The target was an MPN domain-containing protein. Its site comprised a helix bearing both nonpolar side chains and arginines, together with neighbouring strands and loops.

Target sequence: MRITIQKSEFEKIYNYALLQLPDEACGLIAGYDKEDGSREIRKVYLLTNTDHTNEHFSIDPREQLQAVREMRAEGLKPLGNWHSHPETPSRPSEEDKRLANDPNASYLILSLEEKEKPVLNAFHVESVNGDKVVRKEELVIVQEVENG

Starting binder, a 66-residue minibinder: GLTGAERANLREFYEALVAAGSDWDAIEGVYERFLDRLPEMSAEETDALRGIFMSYVLEQARKASQ

The two are predicted to dock like this:
Amino acid sequence: MRITIQKSEFEKIYNYALLQLPDEACGLIAGYDKEDGSREIRKVYLLTNTDHTNEHFSIDPREQLQAVREMRAEGLKPLGNWHSHPETPSRPSEEDKRLANDPNASYLILSLEEKEKPVLNAFHVESVNGDKVVRKEELVIVQEVENG
Amino acid sequence: GLTGAERANLREFYEALVAAGSDWDAIEGVYERFLDRLPEMSAEETDALRGIFMSYVLEQARKASQ
């Protein structure tokens, strides 16, 4: 699947993840599934990681509810979640795979292994005969169109 | 693992979501009511509650776009 995110929304994730170091940062993503089969991430939500650790994340449940309310008010579809890896590459850990229970959700992982060279990837995760199978999707950071 | 009481609470939650159907105000109201129980919930039960809610919301959003 081709997935797009505007550069301004990517920068929100990156800046927030830097501020949360050494903890994992996390949040939600919303936007649209397009008729051509691509996915457009229109808005990211910067939420609280209640685990306060660099290895795990748990989204605050009340912030999750508020974000879902905001998505509905803005006409945005929930698309999945994102989190950061402060010290490891942008790929799902075994725990990330275990917790990924929706094959239609996009799971974005921002690696800050090299803090000045962030790597953002998008993953889908399926269960096949009890095993988790990860697919890396084509994520494209798109430039904003200047208005005026 | 989840206790029997925690599994029963999560089952009640899922059944309440199904009863809400595609009514978004009802869906959100169900989650809010169950979040009032957070102080009494384990970390594992809280994880399951969040997962059930988000999976249900994503599924309803998929159905709405059919």

Initially, helix 2 of the binder lay against the target helix, with acidic side chains paired to target R62, R69 and R72. Binder helix 3 ran from target S58 past V68 to P78 and D102. All structures were computed, and each effect reflects a prediction model's scoring of the interface, not a measurement.

## Trial 1: Y31L

Y31L, in binder helix 2, weakened the modelled interaction, and the starting design remained the baseline. The tyrosine had hydrogen-bonded to target Q64 and rested against Q64 and L65. Leucine touched target P61 instead, and the pose shifted. The ring's reach and its hydroxyl probably helped to position the helix.

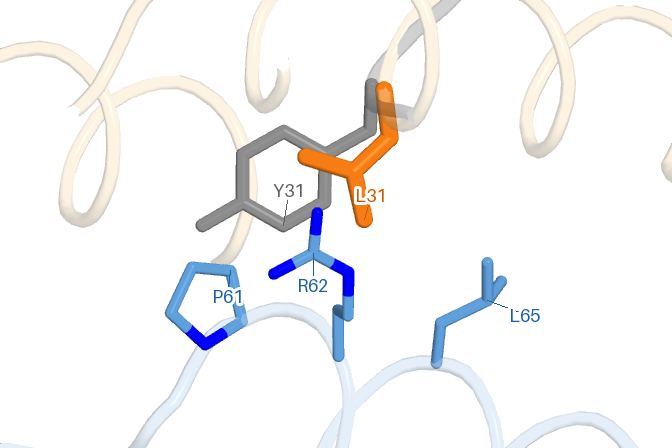
Y31L with the old binder overlaid on the new pose, showing the old side chain in gray, the new one in orange and target P61, R62 and L65 in blue. Throughout, dashed lines are the polar contacts of just the one model drawn; the text counts only contacts that most of the models share.

## Trial 2: L58R

With L58R, in binder helix 3, the modelled interaction became stronger, and the substitution was carried forward. Leucine had lain against target P78, L79 and D102. Arginine kept the P78 contact and formed a salt bridge with D102, apparently suiting a patch that is partly nonpolar and partly acidic.

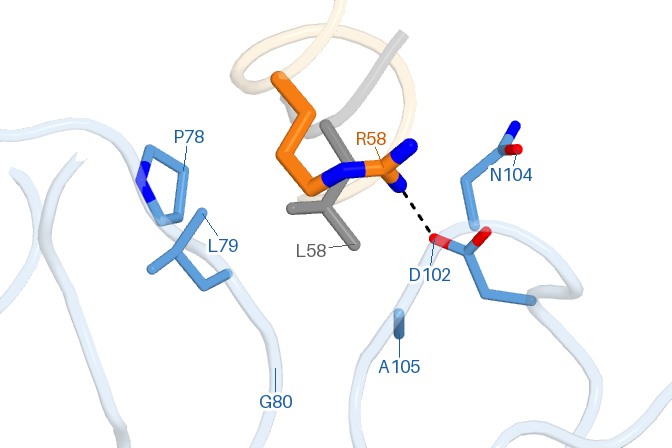
L58R among target P78, L79, D102 and N104.

## Trial 3: R58K

R58K gave a weaker modelled interaction, so arginine was retained. Lysine still touched target P78 and paired with D102, although binder A61 lost contact with target K77. These similar contacts do not readily explain the difference, but positive charge alone seemed insufficient.

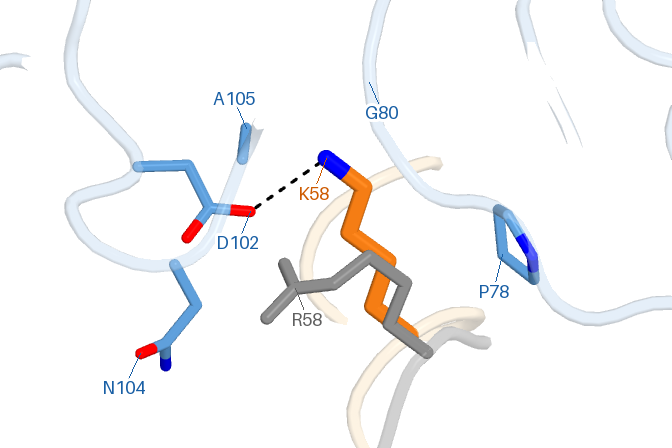
R58K near target P78, D102 and N104.

## Trial 4: M54Q/R58L

The helix 3 pair M54Q/R58L weakened the predicted interaction and was discarded. Methionine had contacted target Q64, V68 and P78. In a shifted pose, glutamine stayed against Q64 and hydrogen-bonded to the target I59 backbone, but left the two nonpolar residues. Returning position 58 to leucine removed the salt bridge with target D102. Because that undid an earlier gain, the share due to M54Q was unclear.

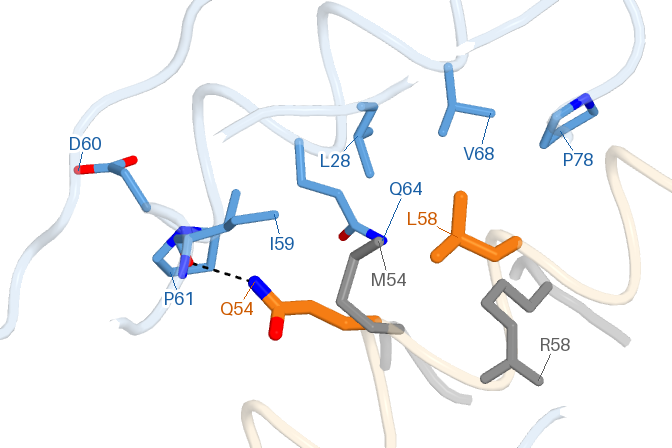
M54Q/R58L near target I59, Q64, V68 and P78, with the old binder overlaid on the new pose.

## Trial 5: R50T

R50T, in binder helix 3, strengthened the modelled interaction and joined the baseline. Arginine had hydrogen-bonded to the backbone of target I59 and touched P61 and Q64. Threonine fitted against all three, with a backbone hydrogen bond to Q64. Nearby, binder T46 reached target P61, and binder D47 hydrogen-bonded to target S58. The smaller, uncharged side chain may have let this end of the helix settle closer.

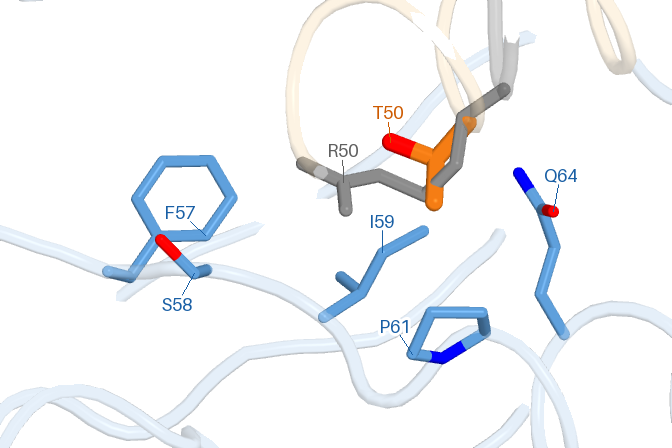
R50T beside target S58, I59, P61 and Q64.

## Trial 6: E32K

The charge reversal E32K, in binder helix 2, left the modelled interaction about the same and was not adopted. Glutamate had formed salt bridges with target R62 and R69. Lysine lost both and brought a like charge near R69, yet kept the contact with target L65. These bridges may have contributed little, as is common for ion pairs exposed to water.

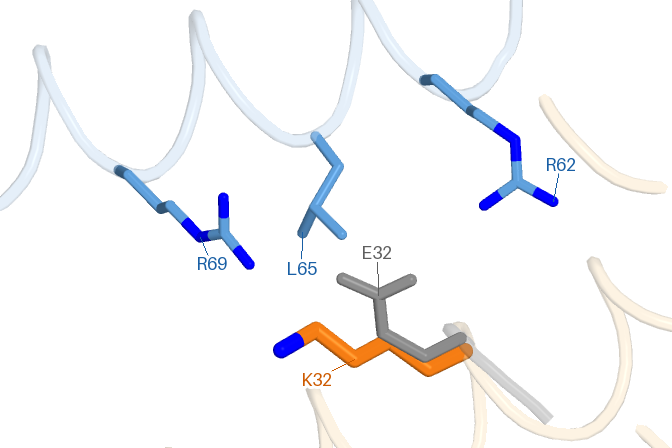
E32K with target R62, L65 and R69.

## Trial 7: V57P

After V57P, in binder helix 3, the modelled interaction was much weaker, and valine was kept. Valine had rested on target V68, whereas proline made no consistent contact, and binder M54 also lost target P78. Proline lacks the amide hydrogen needed for helical hydrogen bonding, so local distortion probably compounded the lost packing.

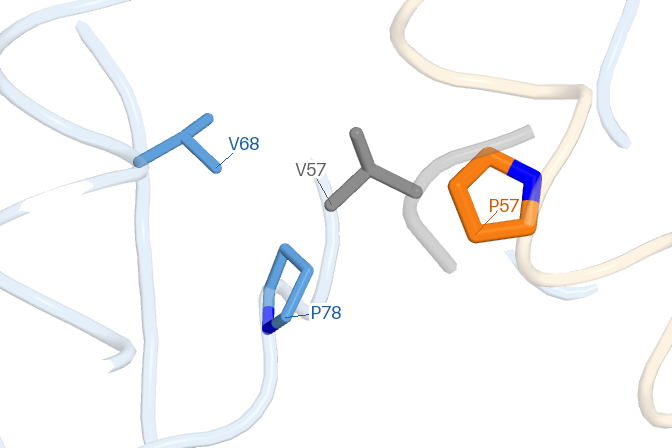
V57P near target V68 and P78.

## Trial 8: D47N

D47N, in binder helix 3, made no appreciable difference to the predicted interaction, and the baseline stood. Asparagine preserved the hydrogen bond that aspartate had made to target S58, suggesting that the negative charge was dispensable.

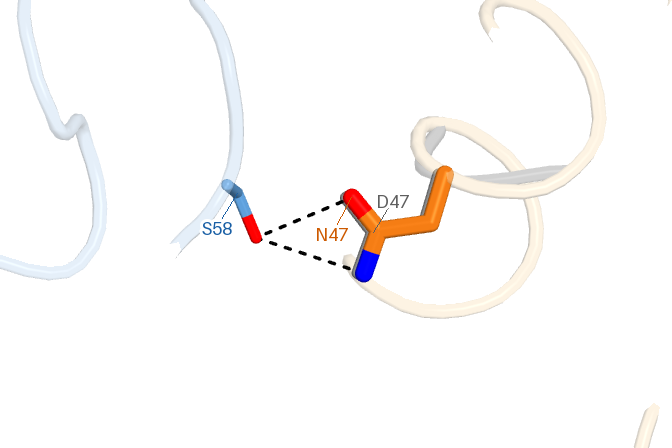
D47N beside target S58.

## Trial 9: D47L

With D47L, the modelled interaction was essentially unchanged, and aspartate stayed. Leucine exchanged the hydrogen bond to target S58 for a nonpolar contact with target L99, while binder T46 lost target P61. Either these changes offset one another or the position mattered little.

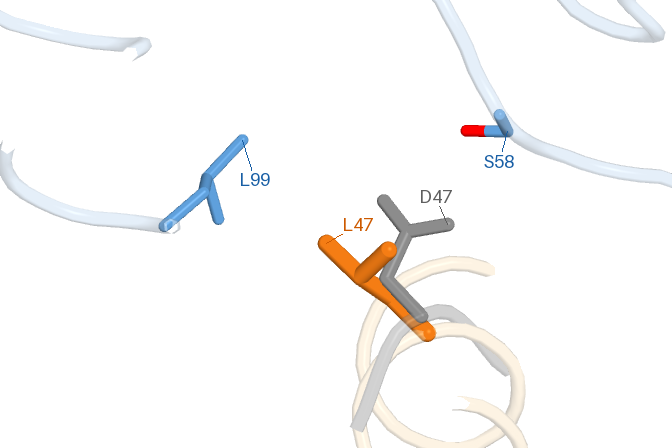
D47L with target S58 and L99.

## Trial 10: W24D/Y31I

W24D/Y31I, both in binder helix 2, greatly weakened the modelled interaction and was dropped. Tryptophan had covered target V68 and R72, whereas aspartate offered only a salt bridge with R72. Isoleucine touched target R69 in place of the tyrosine's contacts with Q64 and L65. The pose shifted, and binder L35 lost target P61. Removing two aromatic rings plausibly unseated the helix, although their effects could not be separated.

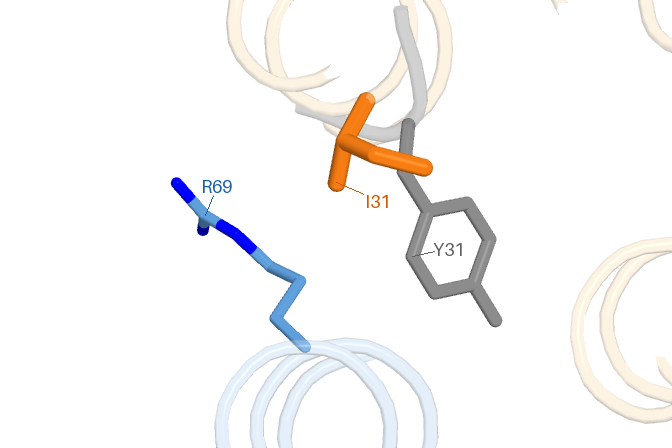
Y31I near target R69, with the old binder overlaid on the new pose.

## Trial 11: L35F/S55N

L35F/S55N, in binder helices 2 and 3 respectively, left the predicted interaction level with the baseline and was not kept. Phenylalanine retained the leucine's contacts with target P61 and R62 and added L65. Asparagine lay against target D102, which serine had only grazed. The added contacts thus brought no evident net benefit.

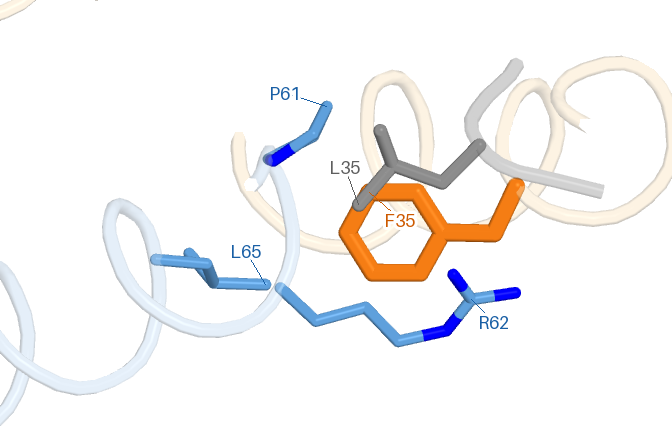
L35F beside target P61, R62 and L65.

## Trial 12: E32P

E32P made the modelled interaction far weaker and was rejected. Proline lost the glutamate's salt bridges with target R62 and R69 and its packing against L65. Since lysine had given up the same bridges at little cost, the likelier causes were distortion of binder helix 2 and loss of the L65 contact.

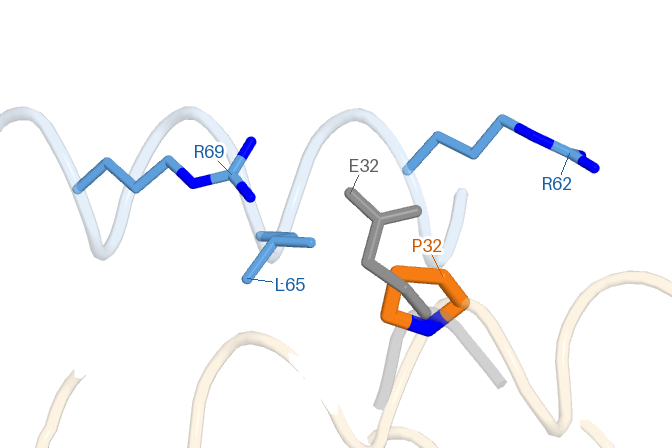
E32P with target R62, L65 and R69.

## Trial 13: W24K

The modelled interaction weakened sharply with W24K, in binder helix 2, and tryptophan was retained. Its ring had lain against target V68 and R72. The variant could not be placed reliably on the target, so its contacts were unknown. Lysine lacks a flat face to lay against an arginine and might also have been repelled by R72.

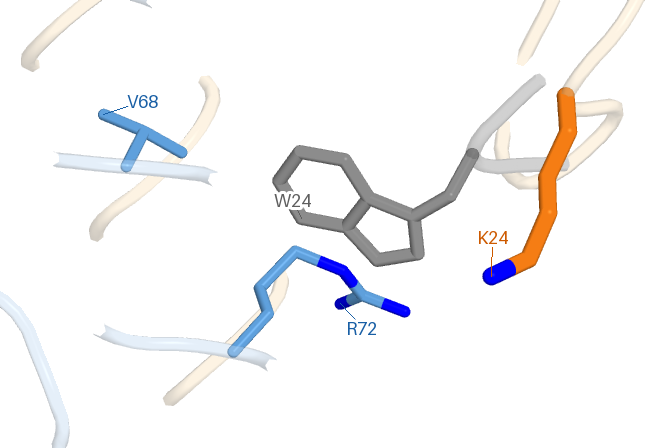
W24K overlaid on the earlier design's pose, near target V68 and R72.

## Trial 14: L35Q

L35Q, in binder helix 2, had little effect on the modelled interaction and was not carried forward. Like leucine, glutamine lay against target P61 and R62, and it added hydrogen bonds to the P61 backbone and to R62. The cost of stripping water from its amide may have cancelled the value of those bonds.

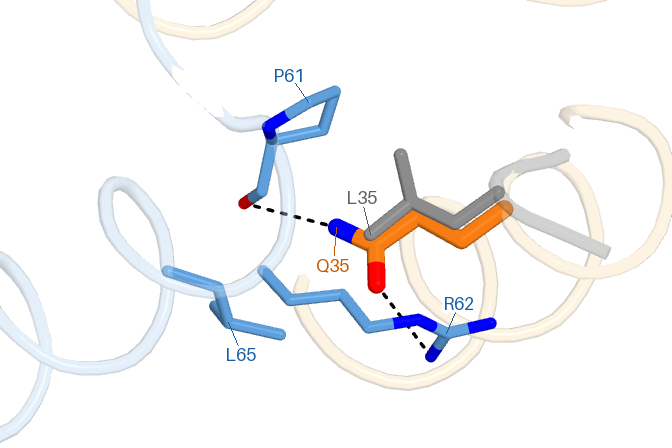
L35Q near target P61, R62 and L65.

## Trial 15: L35D/T50L

L35D/T50L, spanning binder helices 2 and 3, produced a much weaker predicted interaction, and the baseline was unchanged. Both original residues had touched target P61, with the leucine also meeting R62 and the threonine I59 and Q64. No dependable binding geometry emerged for the variant. A carboxylate beside the nonpolar P61 ring, crowding by the new leucine, or both could have been responsible.

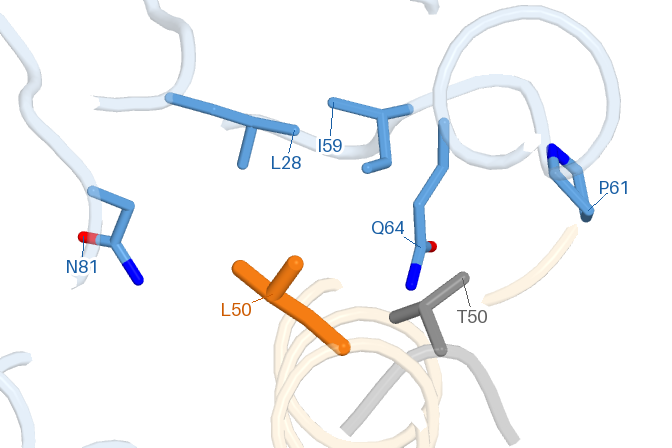
T50L with target L28, I59, P61 and Q64.

## Trial 16: V57W

V57W, in binder helix 3, greatly weakened the modelled interaction and was set aside. Valine had fitted against target V68, but the variant's placement was too uncertain to assign contacts. Tryptophan was probably too bulky for the space between the helix and the target.

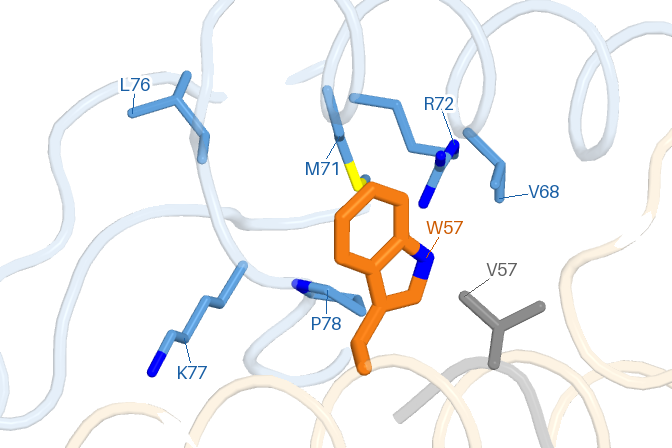
V57W overlaid on the earlier design's pose, among target V68, M71, R72 and P78.

## Trial 17: A26R/M54F

A26R/M54F gave a stronger modelled interaction and became the baseline. In binder helix 3, methionine had touched target Q64, V68 and P78. Phenylalanine gave up Q64, kept V68 and P78, and reached L28 and G80 in the target's strands. Position 26, in binder helix 2, made no persistent contact as either alanine or arginine. Better filling of a nonpolar patch by the ring is a plausible explanation, but neither substitution was tested alone.

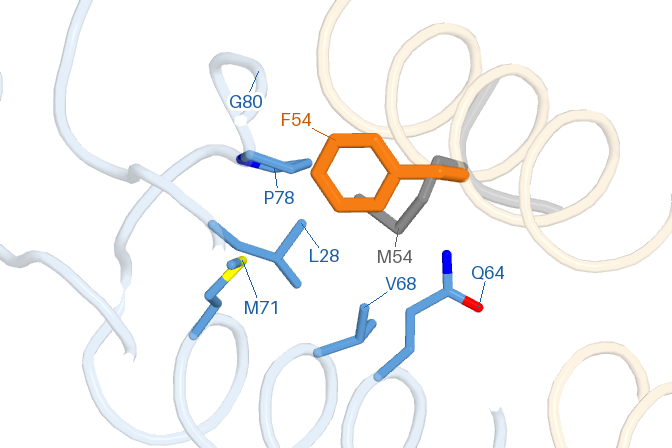
M54F among target L28, V68, P78 and G80.

## Trial 18: W24F

With W24F, in binder helix 2, the modelled interaction held about steady, and tryptophan stayed. Both rings rested against target R72, and the variant gained contacts elsewhere, including a salt bridge from binder D25 to R72. Set against the lysine result, this suggested that an aromatic face mattered more than tryptophan specifically.

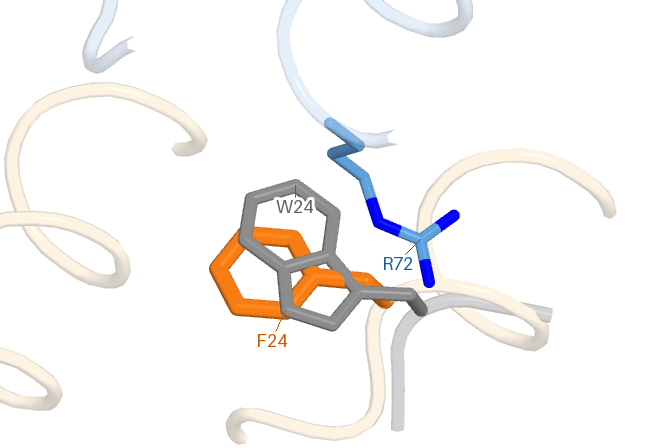
W24F beside target R72.

## Trial 19: T46I

T46I, in binder helix 3, left the predicted interaction much as it was and was not adopted. Threonine and isoleucine, both branched at the beta carbon, each touched target P61, so the hydroxyl appeared unnecessary and the extra nonpolar bulk of little use.

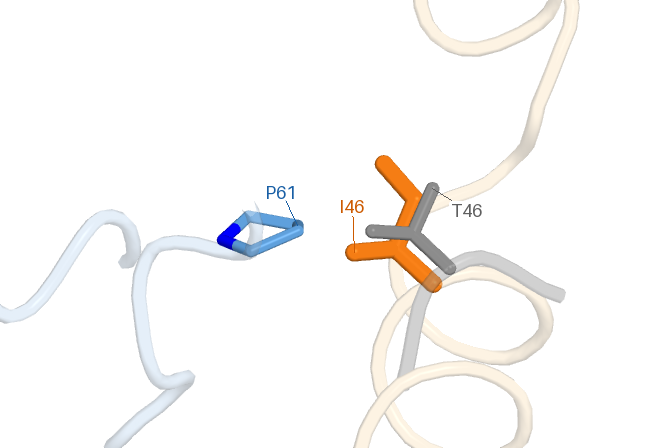
T46I beside target P61.

## Final design and site preferences

The best design came from trial 17 and carried A26R/R50T/M54F/L58R. Its modelled interaction was much stronger than that of the starting binder, and its interface was predicted with confidence.

Final sequence: GLTGAERANLREFYEALVAAGSDWDRIEGVYERFLDRLPEMSAEETDALTGIFFSYVREQARKASQ

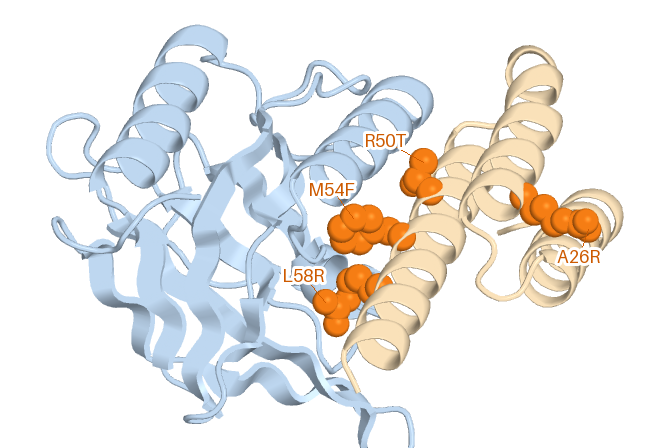
The final complex, with the target in pale blue, the binder in pale orange and the side chains that differ from the start as orange spheres.

On binder helix 3, the predictions favored arginine at position 58 over leucine or lysine. In the final model it paired with target D102 and hydrogen-bonded to the backbones of P78, L79 and N104, a network suited to its several hydrogen-bond donors. They also favored compact side chains at binder positions 50 and 57: threonine against target P61 and Q64, and valine near target V68. Phenylalanine at binder position 54, over target L28, V68, P78 and G80, was favored too, though tested only with A26R.

On binder helix 2, the predictions favored an aromatic ring at position 24 against target R72, and tyrosine at 31 against target Q64 and L65. Binder position 35 accepted leucine, glutamine or, alongside S55N, phenylalanine against target P61 and R62. Binder positions 32, 46 and 47 tolerated changes in charge or polarity, and extra contacts did not by themselves ensure stronger predicted binding.

The predictions disfavored proline within either contacting helix, lysine at binder position 24, leucine at 31 and tryptophan at 57, as well as the combinations W24D/Y31I, L35D/T50L and M54Q/R58L.